# A ranked series of antibody Fv variants against a DUF6894 domain-containing protein

Target, a DUF6894 domain-containing protein from Alphaproteobacteria: MARYYFHLHDYVDVPDPEGQDLPDLAAAIAHAVQQARGLAGELIKETGRVVLSHRIDIEDADGAVLHTLRLADALSIEQ

Starting antibody Fv: VH: QITLKESGPTLVKPTQTLTLTCTFSGFSSPDEPINASWIRQPPGKALEWLASIDEDDRKFNNPSLKSRLTVTKDTSKNQVVLTMTNMDPVDTATYYCARLLYLQPGGYVADVWGQGTLVTVSS VL: DIQMTQSPSSLSTSVGDRVTITCRASQGILDYLAWYQQKPGKAPKLLIYAASSLHSGVASRFSGSGSGTDFTFTISSLQPEDVATYFCQQYISVPYTFGQGTKLEIK

A model of the two together, with the target as the first chain:
Amino acid sequence: MARYYFHLHDYVDVPDPEGQDLPDLAAAIAHAVQQARGLAGELIKETGRVVLSHRIDIEDADGAVLHTLRLADALSIEQ
Amino acid sequence: QITLKESGPTLVKPTQTLTLTCTFSGFSSPDEPINASWIRQPPGKALEWLASIDEDDRKFNNPSLKSRLTVTKDTSKNQVVLTMTNMDPVDTATYYCARLLYLQPGGYVADVWGQGTLVTVSS
Amino acid sequence: DIQMTQSPSSLSTSVGDRVTITCRASQGILDYLAWYQQKPGKAPKLLIYAASSLHSGVASRFSGSGSGTDFTFTISSLQPEDVATYFCQQYISVPYTFGQGTKLEIK
């Protein structure tokens, strides 16, 4: 178990001051994927526009970026 | 076709600072972003990631070497520069620069590497 | 740090044989795994990313599989030009660690 912080970087930065306790980084990435999908769904409803290069940075308690997830990484768009 | 070339000294004395320059060429467009990494390989040993700099100038250093490493980028010259302080004989290695490509599932991999430069640290 | 352990450390086999190399991560890395080929005196070349995705321009005899902690790299039919050292690398988190390598030779 470790505490992970999920900071959103789009047109404005939305920090995560509290974080969340998760078993490992793989679980933290799964959590970030769900957050990204939720955000993308809200943006589609509101504006019809999703910027695929916007990202969630997963940080440890010391502020080190462990992993960066772009919105594109959470989505599968098929033709 | 992007190619990379490392340049800098091949012999450094203990305690000196190493400065290596990676020059990118062969871009398909003049505004193509530079994402780069420095990796070293001691003779006969595994590759060791040193540092990276992405298109947004975010810098990532190997924590075991963090205080010794500085990576900078000059996009006007298509160059990425590594500075490594307080060199020691154990730092003798071939130093590579590499172009990072953002690939699934969502991270950077080194898809184009320079030829490498052997840096020997010896009195 | 995530340690990457390859097996075997060296391998000698014949042209046309199927080659299998394994890579184990000390903790879960999902499919954030790359395979590189390094020929003597040359820089590494990316072969596979995302555990199983073949990089552009790489011969189809190369393949990869696995997820989580256990990964496999395969050459379906060994060719003479495949003599090299092969490395896995995790790219899930800093520091992006490499396996110690597997030296492949032809009998």

The site on the target comprises strand residues Arg55, Asp57, Ala64 to Thr68 and Arg70, helical residues Leu25, Ala26, Ile29 and Asp73, and loop residue Asp24. Numbering runs sequentially along each chain and follows no antibody scheme.

In the starting design, the heavy chain meets the charged part of the site and target Val65 through CDR-H2 and CDR-H3. The light chain covers the hydrophobic helical patch and target His67 through CDR-L1 and CDR-L3. All structures and binding changes described here are computed, not measured.

## 1. Light-chain p.Ser93Phe

Light-chain Ser93, in CDR-L3, only grazes target Leu25 and Leu66. Following p.Ser93Phe, the target is predicted to be bound far worse than by the parent sequence.

The variant cannot be placed reliably on the target, so its contacts are unknown. A phenyl ring may be too large for a position lying between the target's helix and strand. Serine is retained.

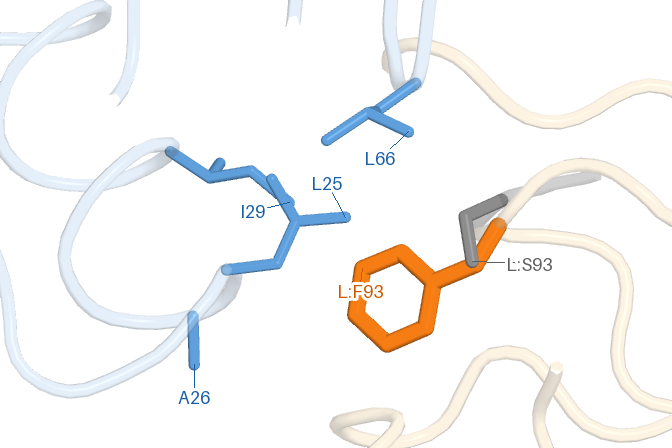
Light-chain p.Ser93Phe, with the old side chain in gray, the new one in orange, and target Leu25, Ala26, Ile29 and Leu66 in blue. In every panel, a dashed line is a polar contact in that particular model; some don't hold up in repeat predictions, and the text doesn't count them.

## 2. Heavy-chain p.Tyr108Lys

Heavy-chain Tyr108, in CDR-H3, hydrogen-bonds to target Arg70. With p.Tyr108Lys, the antibody is expected to bind the target more avidly, and the replacement enters the parent sequence.

Lysine makes no persistent target contact, and heavy-chain Tyr102 loses both its hydrogen bond and its packing with target Asp73. These changes are all losses, so the contacts do not explain the improvement.

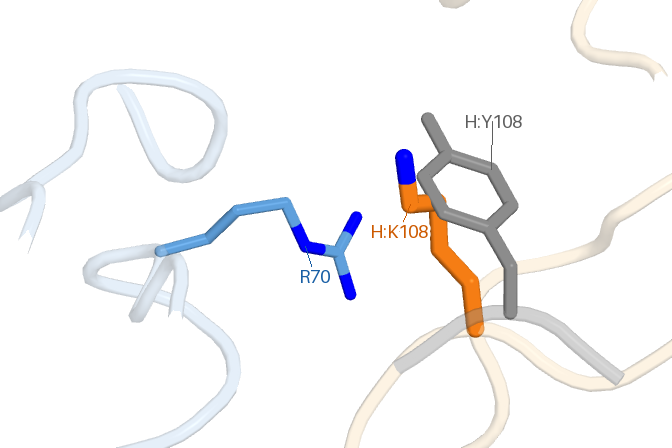
Heavy-chain p.Tyr108Lys, shown with target Arg70.

## 3. Light-chain p.Tyr32Ile

Light-chain Tyr32, in CDR-L1, lies against target His67 and hydrogen-bonds to it. The computed verdict on p.Tyr32Ile is a loss.

Isoleucine makes only glancing contact with target Ile29 and His67. The shorter, branched side chain probably cannot reproduce the broad surface that an aromatic ring offers the imidazole. The parent sequence is unchanged.

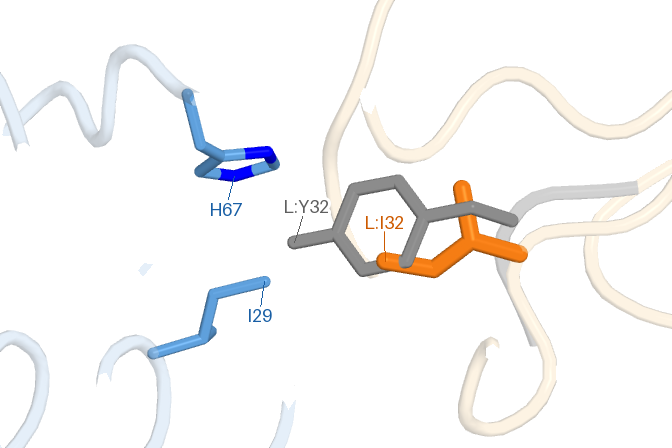
Light-chain p.Tyr32Ile, shown with target Ile29 and His67.

## 4. Light-chain p.Ser93Tyr

This round returns to light-chain Ser93 and its marginal contact with target Leu25 and Leu66. Following p.Ser93Tyr, modelled binding is far weaker than that of the parent sequence.

As with phenylalanine, no dependable binding orientation emerges. Restoring a hydroxyl group does not rescue the ring, which suggests that bulk is the difficulty in both cases. Serine stays.

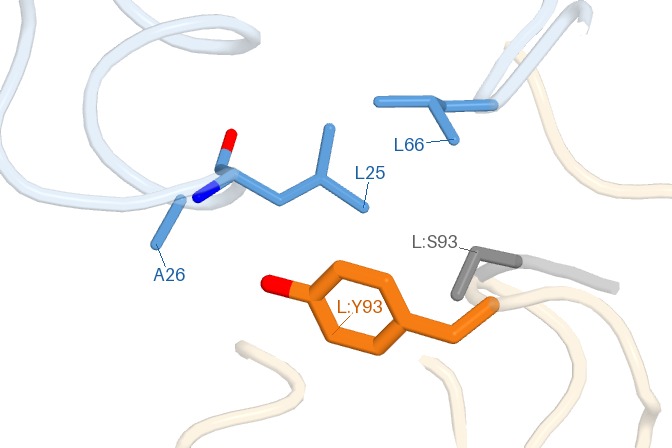
Light-chain p.Ser93Tyr, superimposed on the parent's pose, with target Leu25, Ala26 and Leu66.

## 5. Light-chain p.Val94Leu

Light-chain Val94, in CDR-L3, brushes target Val65 and Leu66. With p.Val94Leu, the antibody is predicted to bind much less avidly, and valine is kept.

The leucine forms a backbone-to-backbone hydrogen bond with target Leu66, but light-chain Leu30 loses its packing against target Ile29. Accommodating the longer side chain may shift the light chain away from the helix, although the contacts only partly account for so large a penalty.

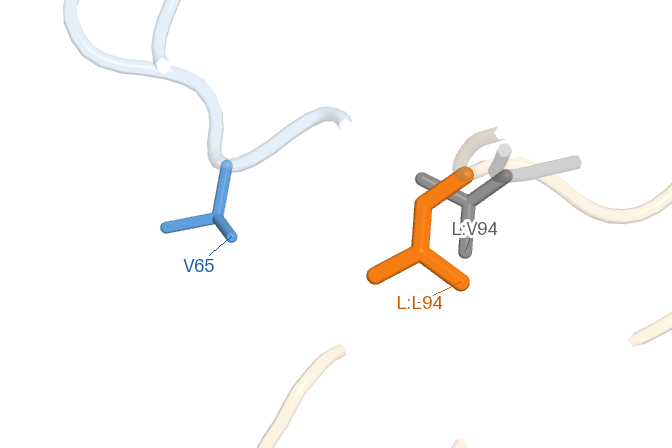
Light-chain p.Val94Leu, shown with target Val65.

## 6. Light-chain p.Ile92Thr

Light-chain Ile92, in CDR-L3, rests on target Leu25 and Ile29 and makes a backbone hydrogen bond to target His67. Evaluation of p.Ile92Thr returns a predicted loss.

Threonine preserves the hydrogen bond and the Leu25 contact but no longer covers Ile29. Meanwhile, target Arg70 gains packing from heavy-chain Glu55 and a salt bridge from heavy-chain Asp56, and lies close to the like-charged heavy-chain Arg58. The smaller, more polar side chain probably suits the hydrophobic helix less well, and isoleucine is retained.

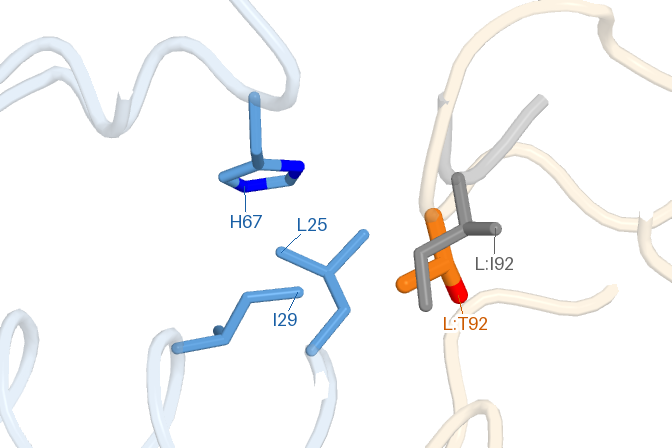
Light-chain p.Ile92Thr, shown with target Leu25, Ile29 and His67.

## 7. Heavy-chain p.Arg58Gln

Heavy-chain Arg58, in CDR-H2, forms a salt bridge with target Asp57 and a hydrogen bond to target Thr68. It also lies against target Arg55 despite their shared positive charge. Following p.Arg58Gln, the target is expected to be bound worse than by the parent sequence.

Glutamine hydrogen-bonds to target Arg55, and heavy-chain Pro105 gains a backbone hydrogen bond to target His67. However, the links to Asp57 and Thr68 disappear, as does the packing of heavy-chain Phe60 on Val65, light-chain Leu30 on Ile29 and light-chain Tyr32 on His67. Relieving the repulsion appears to be worth less than the network that arginine supports, so arginine stays.

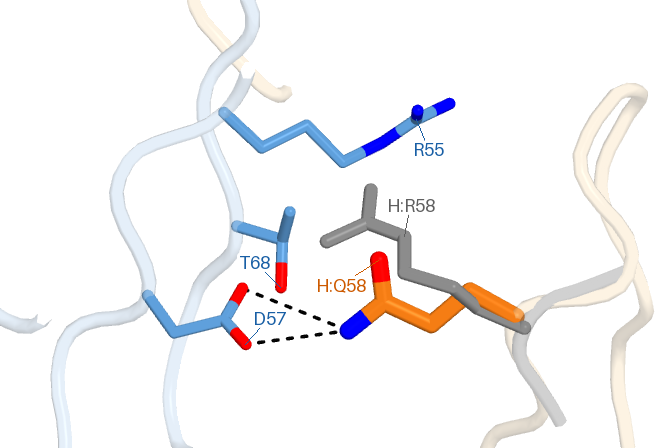
Heavy-chain p.Arg58Gln, with the parent superimposed on the variant's pose, near target Arg55, Asp57 and Thr68.

## 8. Heavy-chain p.Phe60His

Heavy-chain Phe60, in CDR-H2, makes a hydrophobic contact with target Val65. With p.Phe60His, the modelled antibody binds far less avidly.

Histidine has no stable target contact, and light-chain Leu30 no longer packs against target Ile29. A new backbone hydrogen bond from heavy-chain Pro105 to target His67 and new packing of light-chain Ser93 on target Leu66 do not compensate. The smaller, polar ring is probably a poor partner for valine. Phenylalanine is kept.

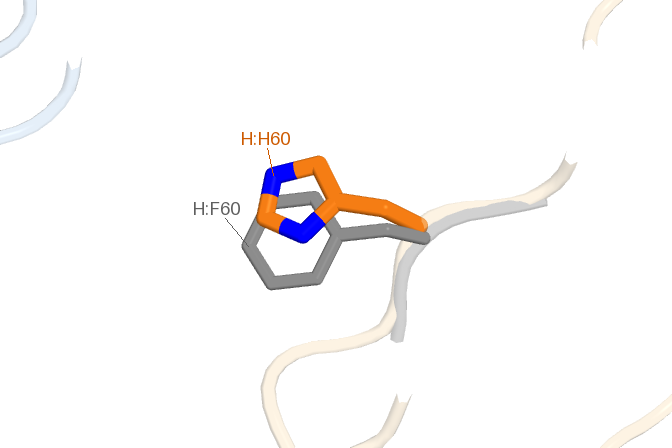
Heavy-chain p.Phe60His, with the parent superimposed on the variant's pose and no target residue near enough to draw.

## 9. Heavy-chain p.Asn35Gly

Heavy-chain Asn35, in CDR-H1, has no consistent contact with the target. For p.Asn35Gly, the computed verdict is a large loss, and the parent sequence stands.

The variant yields no trustworthy model of the complex, so contacts offer no explanation. Asparagine may support the neighbouring binding loops from within the antibody, a role that glycine, flexible and lacking a side chain, could not fill.

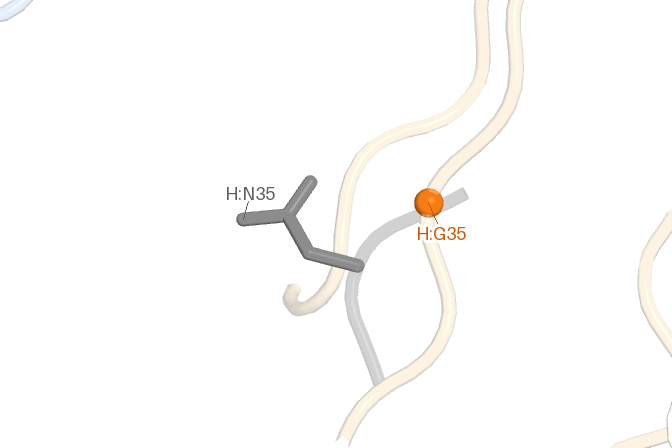
Heavy-chain p.Asn35Gly, with no target residue near enough to draw.

## 10. Heavy-chain p.Tyr102Asp

Heavy-chain Tyr102, in CDR-H3, sits against target Arg70. Following p.Tyr102Asp, predicted binding is weaker than that of the parent sequence.

Aspartate forms a salt bridge with the same arginine. Charged groups must shed water to pair, and the net return may be smaller than that from laying an aromatic ring along the arginine side chain. Tyrosine is retained.

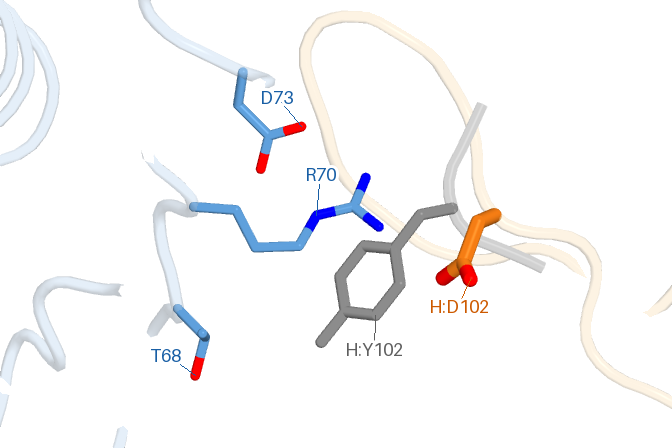
Heavy-chain p.Tyr102Asp, shown with target Thr68, Arg70 and Asp73.

## 11. Heavy-chain p.Asp56Glu

Heavy-chain Asp56, in CDR-H2, forms a salt bridge with target Arg55. With p.Asp56Glu, the antibody is expected to bind less avidly, so aspartate stays.

Glutamate makes the same salt bridge, and the contacts therefore do not distinguish the two. Its additional methylene group may impose a poorer geometry or a greater cost in lost flexibility.

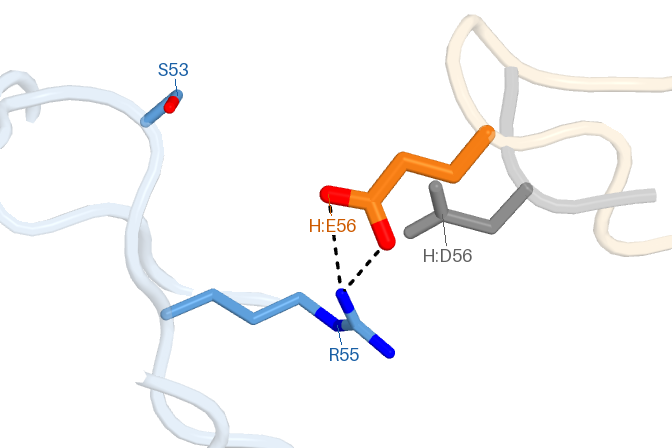
Heavy-chain p.Asp56Glu, shown with target Ser53 and Arg55.

## 12. Light-chain p.Leu30Tyr

Light-chain Leu30, in CDR-L1, covers Ala26 and Ile29 on the target helix. Assessment of p.Leu30Tyr gives a large predicted loss.

How the variant would sit on the target is uncertain. A plausible reading is that the long, rigid phenol does not fit where leucine meets the helix. The replacement is not carried forward.

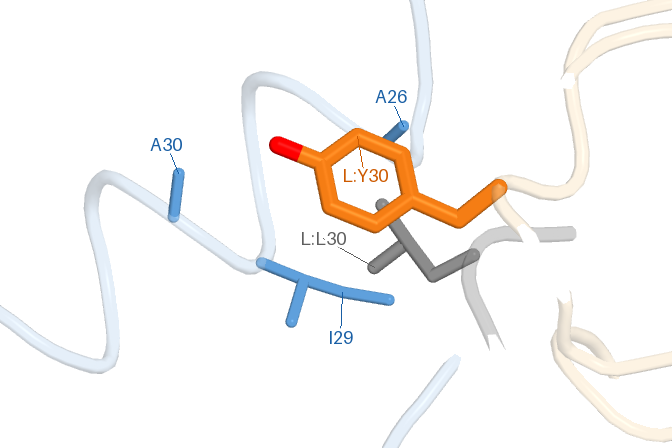
Light-chain p.Leu30Tyr, shown with target Ala26, Ile29 and Ala30.

## 13. Light-chain p.Pro95Tyr

Light-chain Pro95, in CDR-L3, makes no lasting contact with the target. Following p.Pro95Tyr, the target is predicted to be bound far better than by the parent sequence, and the replacement is carried forward alongside heavy-chain p.Tyr108Lys.

Tyrosine packs against target Ala64 and Leu66. Its neighbours also engage more fully: light-chain Val94 now rests on target Leu66 and shares a backbone-to-backbone hydrogen bond with it, while light-chain Ile92 reaches target Ala26. The ring probably buries additional hydrophobic surface, and removing proline may let the loop settle along the strand. This single variant cannot separate the two effects.

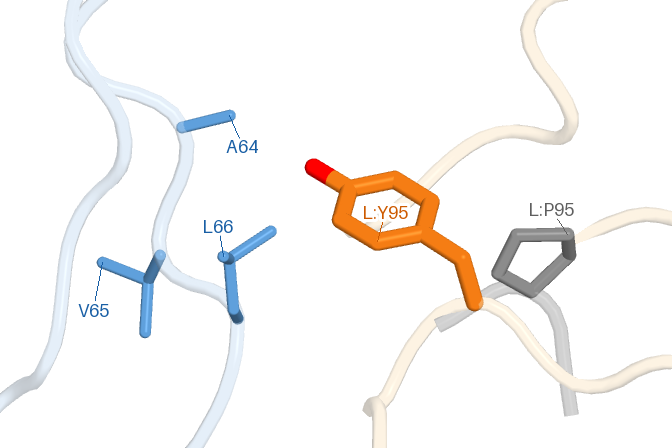
Light-chain p.Pro95Tyr, shown with target Ala64, Val65 and Leu66.

## 14. Heavy-chain p.Phe60Leu

In the updated parent sequence, heavy-chain Phe60 still rests on target Val65. With p.Phe60Leu, the antibody is computed to bind less avidly.

Leucine, like histidine earlier, fails to hold a target contact. Hydrophobicity alone thus seems insufficient, and the position probably needs both the reach and the nonpolar surface of a phenyl ring. Phenylalanine remains.

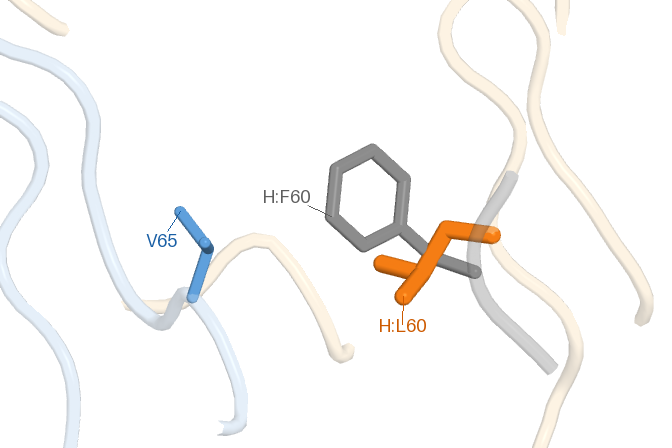
Heavy-chain p.Phe60Leu, shown with target Val65.

## 15. Light-chain p.Leu30Ile

Light-chain Leu30 continues to contact target Ala26 and Ile29. The predicted verdict on p.Leu30Ile is approximately neutral, and the parent sequence keeps leucine.

Isoleucine covers the same target residues. Taken with the tyrosine variant, this suggests that size and aliphatic character matter more here than the position of the branch.

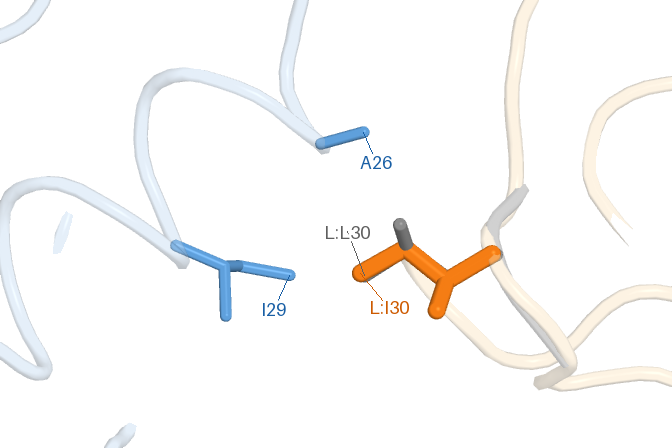
Light-chain p.Leu30Ile, shown with target Ala26 and Ile29.

## 16. Light-chain p.Tyr32Phe

In the current parent sequence, light-chain Tyr32 lies against target His67 without the hydrogen bond seen earlier. Following p.Tyr32Phe, the target is expected to be bound better, and the replacement is adopted.

Phenylalanine preserves the packing against His67. Together with the isoleucine variant, this points to the ring as the useful feature. Removing a hydroxyl that has no partner on the target may reduce the cost of excluding water from the interface.

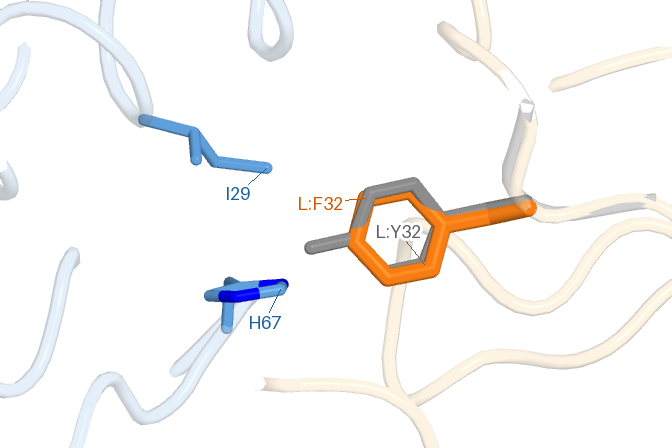
Light-chain p.Tyr32Phe, shown with target Ile29 and His67.

## The final design and the preferences of the site

The highest-ranked design combines heavy-chain p.Tyr108Lys with light-chain p.Pro95Tyr and p.Tyr32Phe. It is predicted to bind far better than the starting design, and its interface is modelled with confidence.

Final antibody Fv: VH: QITLKESGPTLVKPTQTLTLTCTFSGFSSPDEPINASWIRQPPGKALEWLASIDEDDRKFNNPSLKSRLTVTKDTSKNQVVLTMTNMDPVDTATYYCARLLYLQPGGKVADVWGQGTLVTVSS VL: DIQMTQSPSSLSTSVGDRVTITCRASQGILDFLAWYQQKPGKAPKLLIYAASSLHSGVASRFSGSGSGTDFTFTISSLQPEDVATYFCQQYISVYYTFGQGTKLEIK

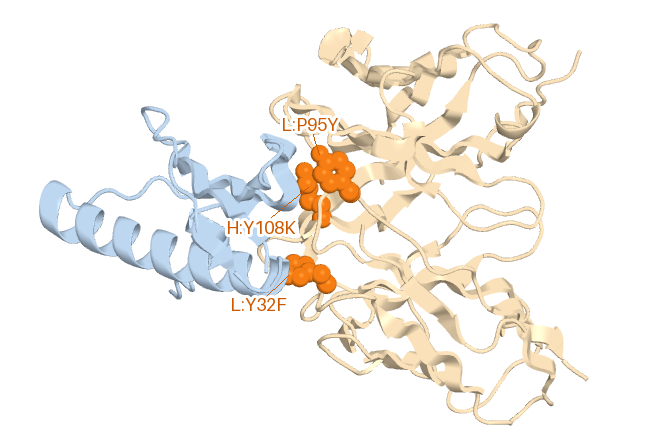
The whole final complex, with the target in pale blue, the antibody in pale orange and the side chains that differ from the start as orange spheres.

On the light chain, the predictions favor closely fitted hydrophobic surface. The target helix is best matched by leucine or isoleucine at position 30 and isoleucine at position 92. Target His67 calls for an aromatic ring at position 32, preferably phenylalanine. Along the target strand, light-chain Tyr95 covers Ala64 and Leu66, while light-chain Val94 and Ile92 supply backbone hydrogen bonds to Leu66 and His67, respectively.

On the heavy chain, the predictions favor the short acid Asp56 opposite target Arg55, and Arg58 opposite target Asp57 and Thr68. Aromatic packing is preferred from Phe60 to target Val65 and from Tyr102 to target Arg70. Heavy-chain Pro105 and Gly106 contact target Asp73 in the final model but are not varied. Lysine ranks above tyrosine at heavy-chain position 108, for reasons the contacts leave open.

The predictions disfavor added bulk at light-chain positions 30, 93 and 94, isoleucine at light-chain position 32 and threonine at light-chain position 92. On the heavy chain, they disfavor glycine at position 35, a longer acid at 56, glutamine at 58 and smaller side chains at 60. A new salt bridge or hydrogen bond does not improve predicted binding in any variant here that gives up existing packing to obtain it.